# Designing a minibinder against an Acidobacteriota response regulator domain

A methionine, with its flexible, greasy side chain, sat in the middle of the binding site on this response regulatory domain-containing protein from an Acidobacteriota bacterium. It projected from a helix, with more nonpolar residues around it and polar loops beyond.

Target sequence: MTESRPKVLSIDDNLSLNSMRQMVLSVSGFDCDLASTAEQALAMVLTCYYDVILLDYYLPGTTGTQVANTIKTLRPEVPIIVVTGEELFERCDAVHSYLIKGEGPEVLLQRLRAVVTSKRTNARAMEAAAS

Starting binder, 86 residues: NLEIIDRVIEQLRELLEKVRAQGGALKELERMVARTLEIAKRYRREEEEAQRRGMSRREEERQEVLLKWIVGFLAFLQRLFERAMQ

Here is the predicted structure of the unmutated complex.
Amino acid sequence: MTESRPKVLSIDDNLSLNSMRQMVLSVSGFDCDLASTAEQALAMVLTCYYDVILLDYYLPGTTGTQVANTIKTLRPEVPIIVVTGEELFERCDAVHSYLIKGEGPEVLLQRLRAVVTSKRTNARAMEAAAS
Amino acid sequence: NLEIIDRVIEQLRELLEKVRAQGGALKELERMVARTLEIAKRYRREEEEAQRRGMSRREEERQEVLLKWIVGFLAFLQRLFERAMQ
């Protein structure tokens, strides 16, 4: 009895960093797709389901906040984690939580597992209440 | 910086040699080490280029983050190899 591997969309214009995240996730029990632009990410969100979205704050021509707002409109149930190197920016209701860049693979994995577990626990609670 | 990445590249080459010495038993690890080495070499080229023309603050932050991830992933790959050899 095996639950499906959680599926992550990692959105970052830094191709090398994105590739490294995908490698870490792939050997750690996740499936991970990559998007390098906001346009690509939105197209993928429209055509594929993701359990969680990893979103870099700085993207060409936009910000992670703007992308998060758009994604939340399309997929309100999908948690969005914004990855940032900066300490302070305005909270965004579309963003589930924030992760500091450069913390390494173990911190990223711990956060992703926590978010997926919380999401699955809430889904089970909602299903139970409806029955 | 260039000095740190040069040492990382050397360690990645050494690890790749050790992984390949296992006769193909560690194919997935081999691919990850080789890919990381490609990324480290690209980082070095980009860092050298950026130092010649000057870096913006945003470029500097981007390179710093990438270097930290490369270093951290090298350590991760080394641990995977050590566990595989137990």

The binder's second and third helices faced this methionine, the target's Met20. Each variant was made from the best design so far and compared with it. Structures and outcomes were computed, not measured: every change in binding came from how a structure prediction model scored the variant's interface.

## Valine in place of Ile39, arginine in place of Lys68

The binder's Ile39 lay against the target's Ser16 and Met20, while Lys68 grazed target Gly102. With both mutations, computed binding went down. Arg68 remained peripheral, Val39 reached only Met20, and binder Arg62 left target Asn14. Valine, one carbon shorter, may have underfilled the space, though the mutations were not separated.

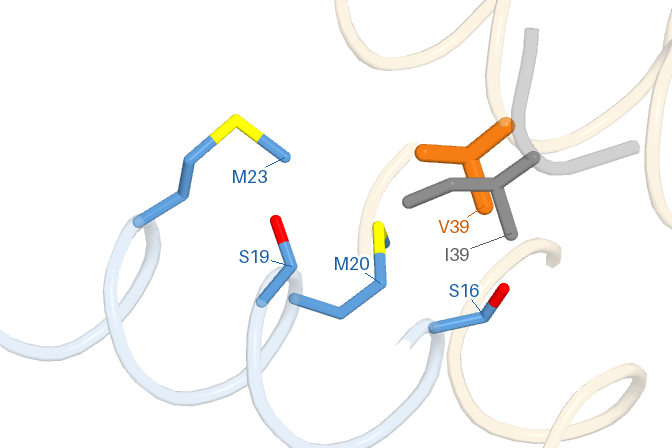
Valine in place of binder Ile39 near target Ser16, Ser19, Met20 and Met23, with the old side chain gray, the new one orange and target residues blue. The close-ups each come from a single predicted structure, whose polar contacts are dashed; the text goes by what most predictions agree on, which may be fewer bonds.

## Threonine in place of Val65

Binder Val65 rested on the target's Lys101. The threonine variant scored about level with the starting design. Thr65 kept that contact and also reached target Leu17, probably fitting because threonine shares valine's branched shape.

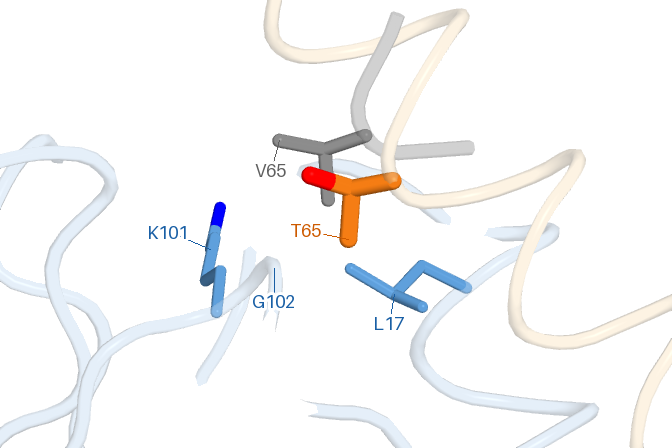
Threonine in place of binder Val65, with target Leu17, Lys101 and Gly102.

## Lysine in place of Arg35, methionine in place of Ile39

Arg35 hydrogen-bonded to the target's Ser19 and leaned on its Met23; Ile39 covered Ser16 and Met20. This variant was inferior by the score. Both replacements kept the same partners, so the contacts did not explain the decline.

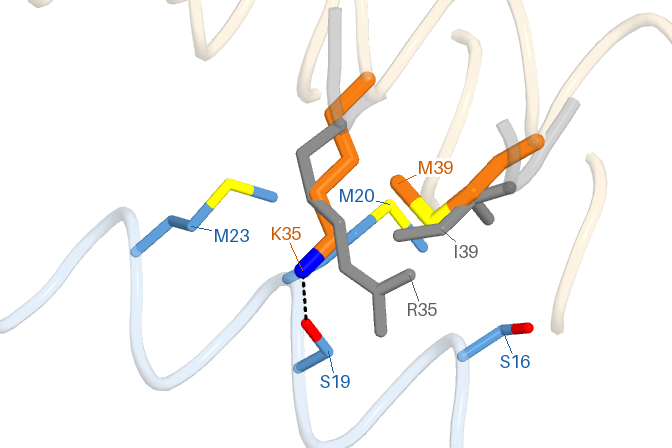
Methionine and lysine in place of binder Ile39 and Arg35, with target Ser16, Ser19, Met20 and Met23.

## Arginine in place of Lys68, lysine in place of Arg79

Binder Lys68 only brushed target Gly102, whereas Arg79 formed a salt bridge with target Glu106. The variant scored above the starting design and became the best design so far. Lys79 preserved the bridge and Arg68 stayed marginal, leaving no visible reason for the gain. Arg68 had also appeared in the weaker-scoring Val39 variant, which cast more suspicion on that valine.

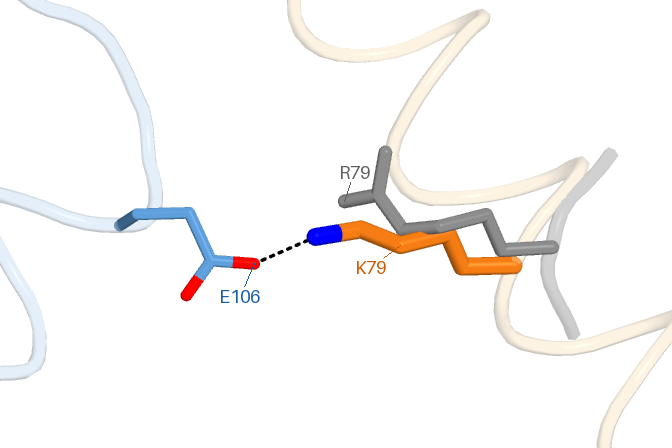
Lysine in place of binder Arg79, with target Glu106.

## Glutamate in place of Lys79

The binder's Lys79 was paired with the target's Glu106. On reversing its charge, computed binding fell. Glu79 found no steady partner, binder Phe76 slipped off target Pro105 and Leu109, and Ile39 lost target Ser16. Replacing attraction with repulsion between acids probably loosened the surrounding packing.

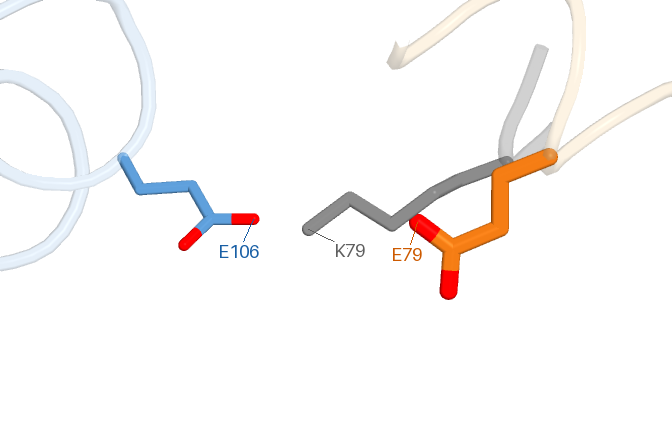
Glutamate in place of binder Lys79, with target Glu106.

## Serine in place of Val65, lysine in place of Leu66

Val65 touched the target's Lys101, and Leu66 sat against its Ser16 and Leu17. The variant was expected to be a much weaker binder. Ser65 gained a hydrogen bond to Lys101, and Lys66 shifted to target Asn14 and Leu17. Binder Trp69, however, lost a hydrogen bond to the Lys101 backbone and its contact with target Gly104. Making both neighbors polar may have unsettled the tryptophan.

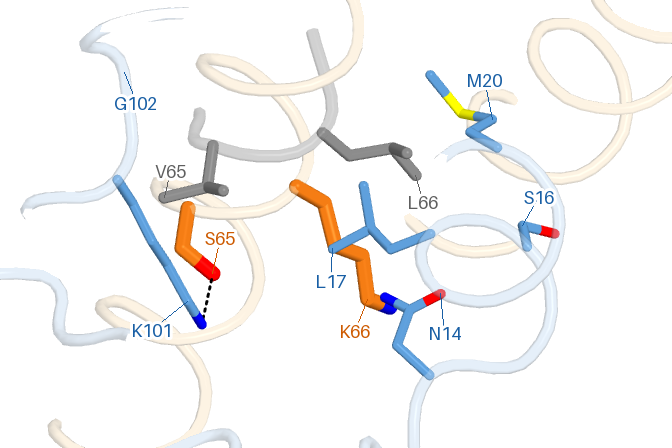
Lysine and serine in place of binder Leu66 and Val65, with target Asn14, Ser16, Leu17, Met20, Lys101 and Gly102.

## Glutamine in place of both Ile39 and Arg62

Ile39 met target Ser16 and Met20, while Arg62 made a salt bridge to target Asp13 and lay along Asn14. The variant scored far below the best design so far. Both glutamines merely skimmed the target, and binder Met32, Trp69 and Phe76 lost target Met23, Met20 and Pro105, respectively. A polar amide probably suited Met20 poorly, although the lost bridge could have contributed.

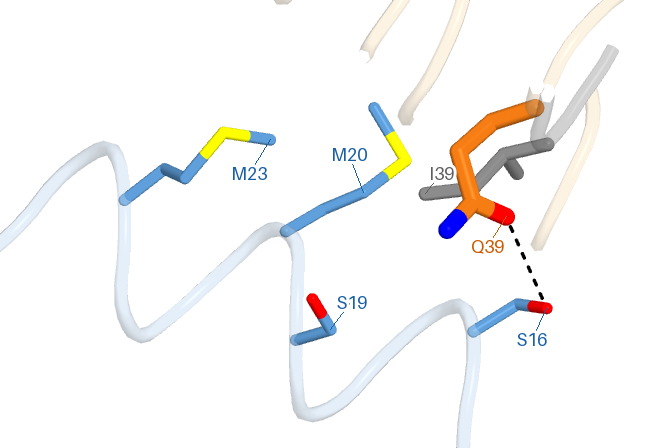
Glutamine in place of binder Ile39, with target Ser16, Ser19, Met20 and Met23.

## Glutamate in place of Arg35

Binder Arg35 still hydrogen-bonded to target Ser19 and rested on Met23. With glutamate there, computed binding went up, and the mutation was carried forward. Glu35 made the same contacts, since a serine hydroxyl can either donate or accept a hydrogen bond. The gain belonged to this mutation alone, but the contacts did not reveal its cause.

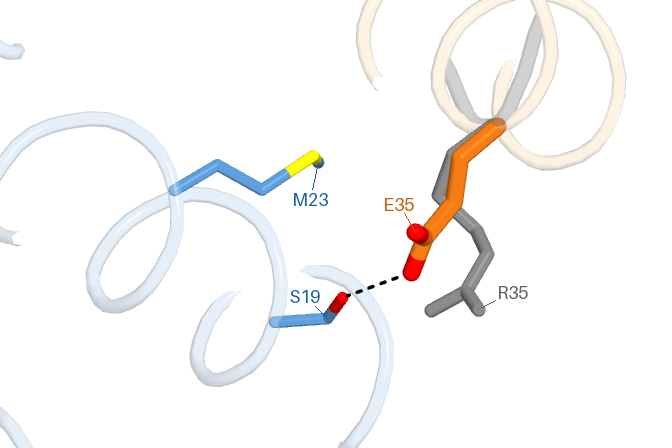
Glutamate in place of binder Arg35, with target Ser19 and Met23.

## Leucine in place of Glu61, alanine in place of Arg62

Glu61 lay at the fringe of the target's Glu86, and Arg62 engaged its Asp13 and Asn14. Computed binding hardly moved, and neither mutation was kept. Leu61 settled on target Gly85, Ala62 had no lasting contact, and binder Glu28 reached target Val27. Either the Asp13 salt bridge mattered little or the new packing offset its loss.

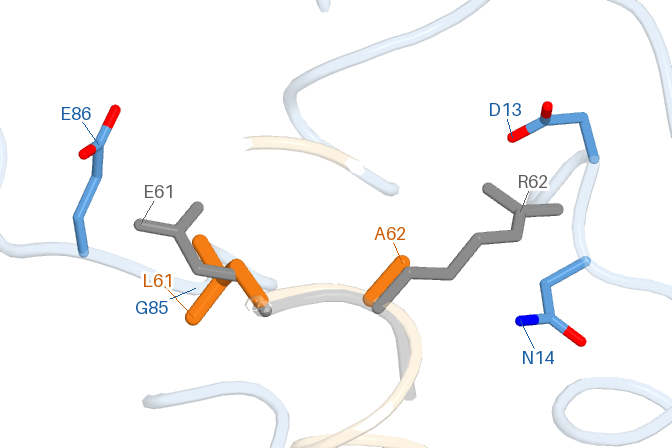
Alanine and leucine in place of binder Arg62 and Glu61, with target Asp13, Asn14, Gly85 and Glu86.

## Leucine in place of Met32, tyrosine in place of Glu35

Binder Met32 spanned target Met23 and Val27, beside the hydrogen bond from Glu35 to target Ser19. This pair was greatly inferior by the score. Leu32 kept both partners, Tyr35 pressed on Ser19 and Met23 without the hydrogen bond, and binder Arg58 left target Tyr58. A bulky ring, a branched leucine or both may have fitted this helix badly.

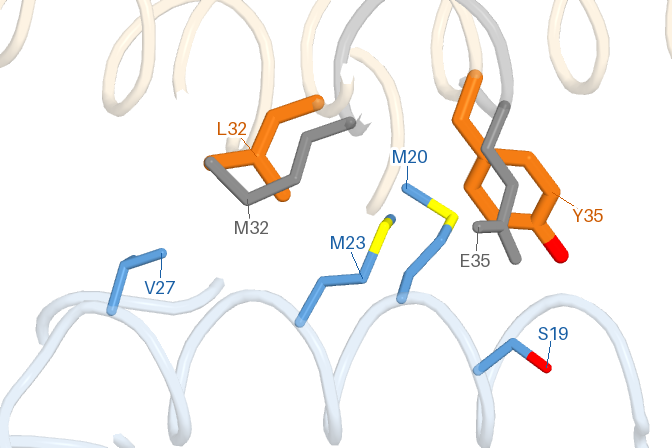
Tyrosine and leucine in place of binder Glu35 and Met32, with target Ser19, Met20, Met23 and Val27.

## Histidine in place of Arg58, lysine in place of Phe73

Binder Arg58 leaned on the target's Tyr58, and Phe73 covered its Met20, Met23 and Val24. Computed binding dropped sharply. The model could not place this binder reliably, so no new contacts could be read. Burying a lysine's charge in that nonpolar patch was the likelier cause, though it was not tested alone.

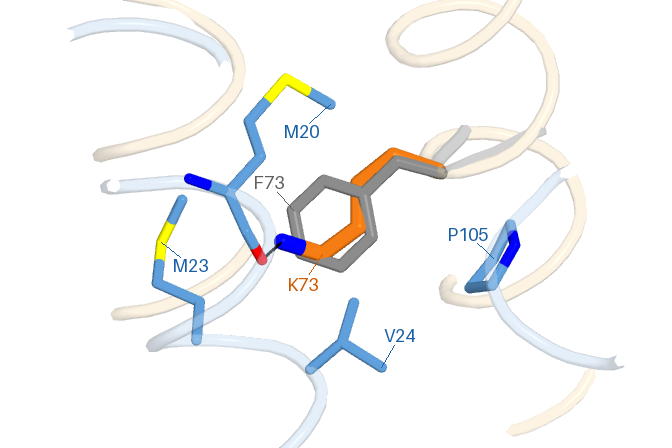
Lysine in place of binder Phe73, with target Met20, Met23, Val24 and Pro105.

## Alanine in place of Lys18, methionine in place of Phe73

Lys18, on the binder's first helix, had no steady contact with the target; Phe73 occupied the patch of Met20, Met23 and Val24. The variant was superior by the score and became the best design so far. Ala18 stayed off the interface, Met73 covered the same patch, and binder Trp69 gained packing and a hydrogen bond with target Glu103. Flexible methionine may have let the tryptophan settle better, but a contribution from Ala18 could not be excluded.

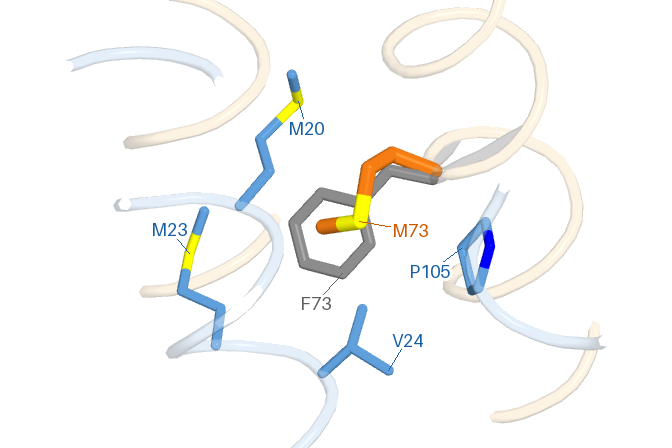
Methionine in place of binder Phe73, with target Met20, Met23, Val24 and Pro105.

## Leucine in place of Arg68, arginine in place of Lys79

By now binder Arg68 rested on target Gly102, and Lys79 scarcely reached target Glu106. The variant scored much like the best design so far, which was retained. Leu68 kept the glycine contact, Arg79 restored the salt bridge, and Met73 lost target Met23. Position 68 apparently did not need a charge.

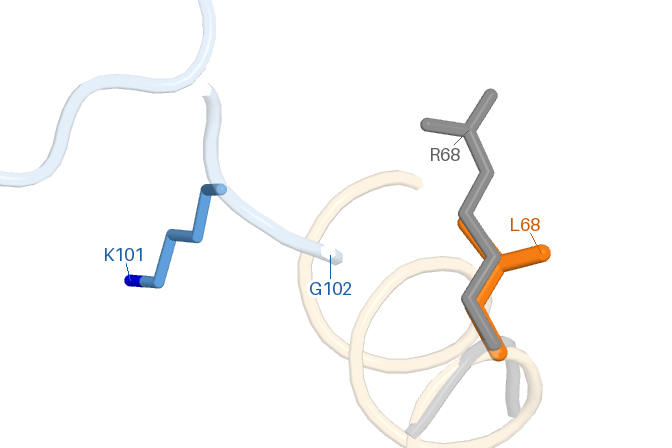
Leucine in place of binder Arg68, with target Lys101 and Gly102.

## Phenylalanine in place of Arg31, lysine in place of Glu35

Arg31 grazed the target's Met23, while Glu35 engaged both Met23 and Ser19. Computed binding was essentially unchanged. Phe31 remained marginal and Lys35 kept only Met23; binder Arg68 lost target Gly102, and Met73 lost Met23. Neither a negative charge at position 35 nor its hydrogen bond seemed essential.

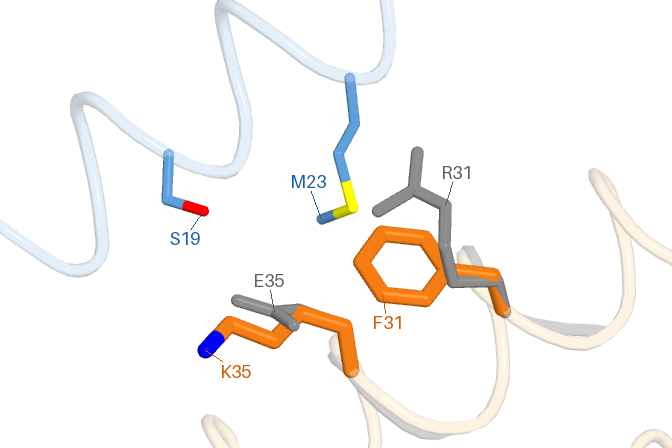
Lysine and phenylalanine in place of binder Glu35 and Arg31, with target Ser19 and Met23.

## Aspartate in place of Val65, phenylalanine in place of Met73

Val65 lay on target Lys101, and Met73 on target Met20, Met23 and Val24. A far weaker binder was expected from this pair. Asp65 touched Lys101 without forming a salt bridge, and Phe73 kept the patch. Binder Trp69 gave up target Glu103 and hydrogen-bonded to the Lys101 backbone instead. Undoing the methionine may explain part of the loss, and shielding an unpaired acid from water may explain more.

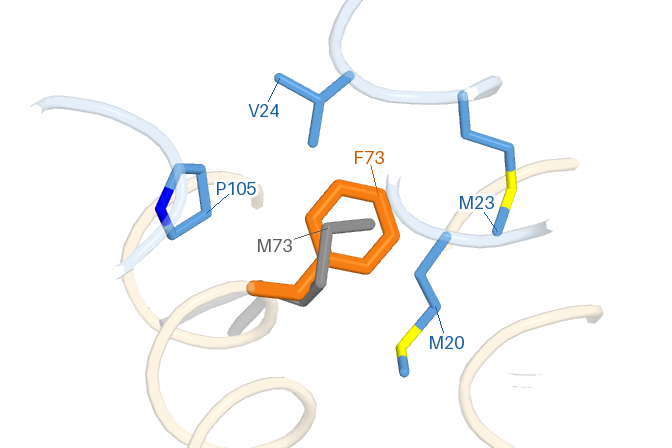
Phenylalanine in place of binder Met73, with target Met20, Met23, Val24 and Pro105.

## Serine in place of Glu35, phenylalanine in place of Ile70

Binder Glu35 contacted target Ser19 and Met23, and Ile70 touched target Met20. The variant was neither superior nor inferior by the score. Ser35 kept only Met23, while Phe70 stayed on Met20. Binder Leu66 gained target Asn14, but Ile39 left Met20 and Arg42 lost a hydrogen bond to target Ser16. The larger ring may have taken over some of Ile39's packing.

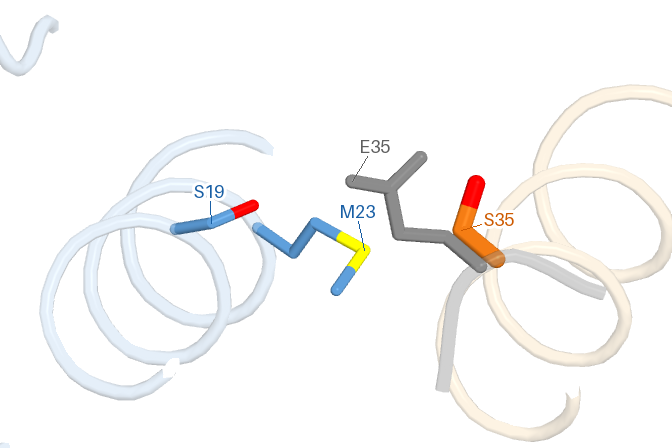
Serine in place of binder Glu35, with target Ser19 and Met23.

## Tyrosine in place of Arg58

The binder's Arg58 now only brushed the target's Tyr58. With tyrosine substituted, computed binding held steady. The new ring just reached target Asp13, suggesting that this position was too peripheral to matter much.

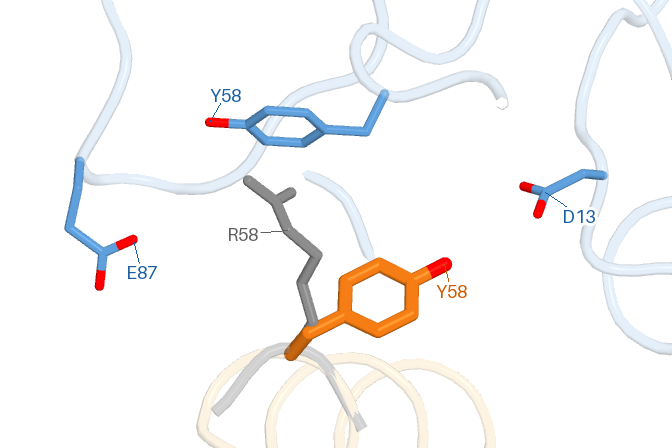
Tyrosine in place of binder Arg58, with target Asp13, Tyr58 and Glu87.

## Histidine in place of Glu64, tyrosine in place of Trp69

Glu64 had no steady partner. Trp69 was wedged among the target's Leu17, Met20, Arg21, Val24, Leu108 and the stretch from Gly102 to Pro105, hydrogen-bonding to Glu103. The variant scored below the best design so far. His64 also stayed clear of the target, while Tyr69 retained only Met20, Gly104 and Pro105. Its smaller ring probably could not fill the pocket, and the hydrogen bond was gone.

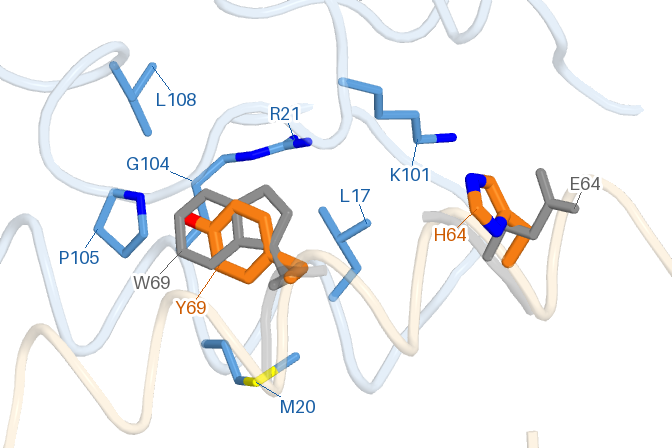
Tyrosine and histidine in place of binder Trp69 and Glu64, with target Leu17, Met20, Arg21, Lys101, Gly104, Pro105 and Leu108.

## Glutamine in place of Arg68

Binder Arg68 lay against target Gly102. Glutamine there left computed binding about where it was. Gln68 made the same contact, suggesting that the glycine offered a surface with little chemical preference.

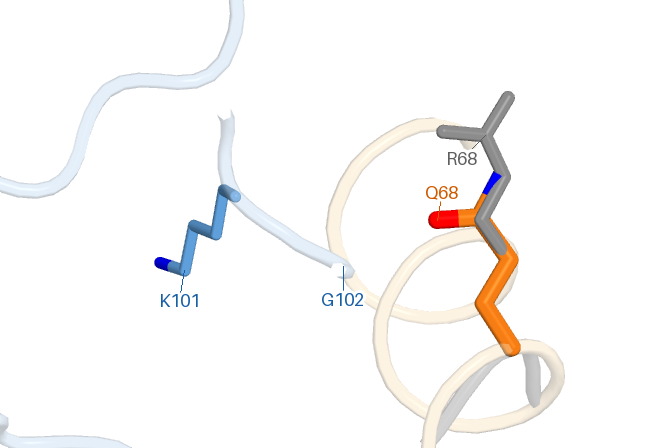
Glutamine in place of binder Arg68, with target Lys101 and Gly102.

## The resulting design

The best design overall carried Ala18, Glu35, Arg68, Met73 and Lys79. It scored far above the starting design, and its interface was predicted with confidence.

Final sequence: NLEIIDRVIEQLRELLEAVRAQGGALKELERMVAETLEIAKRYRREEEEAQRRGMSRREEERQEVLLRWIVGMLAFLQKLFERAMQ

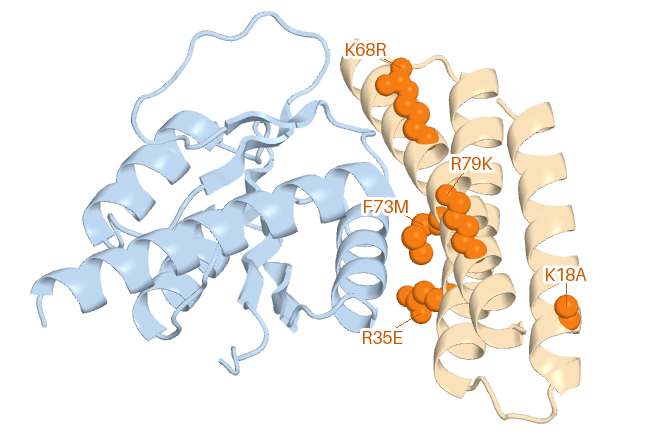
The final complex, with the target pale blue, the binder pale orange and side chains that differ from the start as orange spheres.

## What this target wants from a binder

The predictions favored a nonpolar core around the target's Met20. Binder Trp69 filled the pocket between that helix and the Gly102 to Gly104 loop, with Met73 beside it. Ile39, Leu66 and Ile70 covered target Ser16, Leu17 and Met20, while Met32 and Phe76 extended the packing to target Val27. Position 65 suited a small, branched, uncharged residue.

At the rim, the predictions preferred glutamate to arginine at binder position 35, though lysine and serine were tolerated in combination with other mutations. Position 79 suited a basic residue facing target Glu106, and positions 58, 61, 62 and 68 appeared permissive.

They argued against an acid at 79 and, less certainly because the mutations came in pairs, against a smaller ring at 69, lysine at 66 or 73, serine or aspartate at 65, replacing Ile39, and combining Leu32 with Tyr35.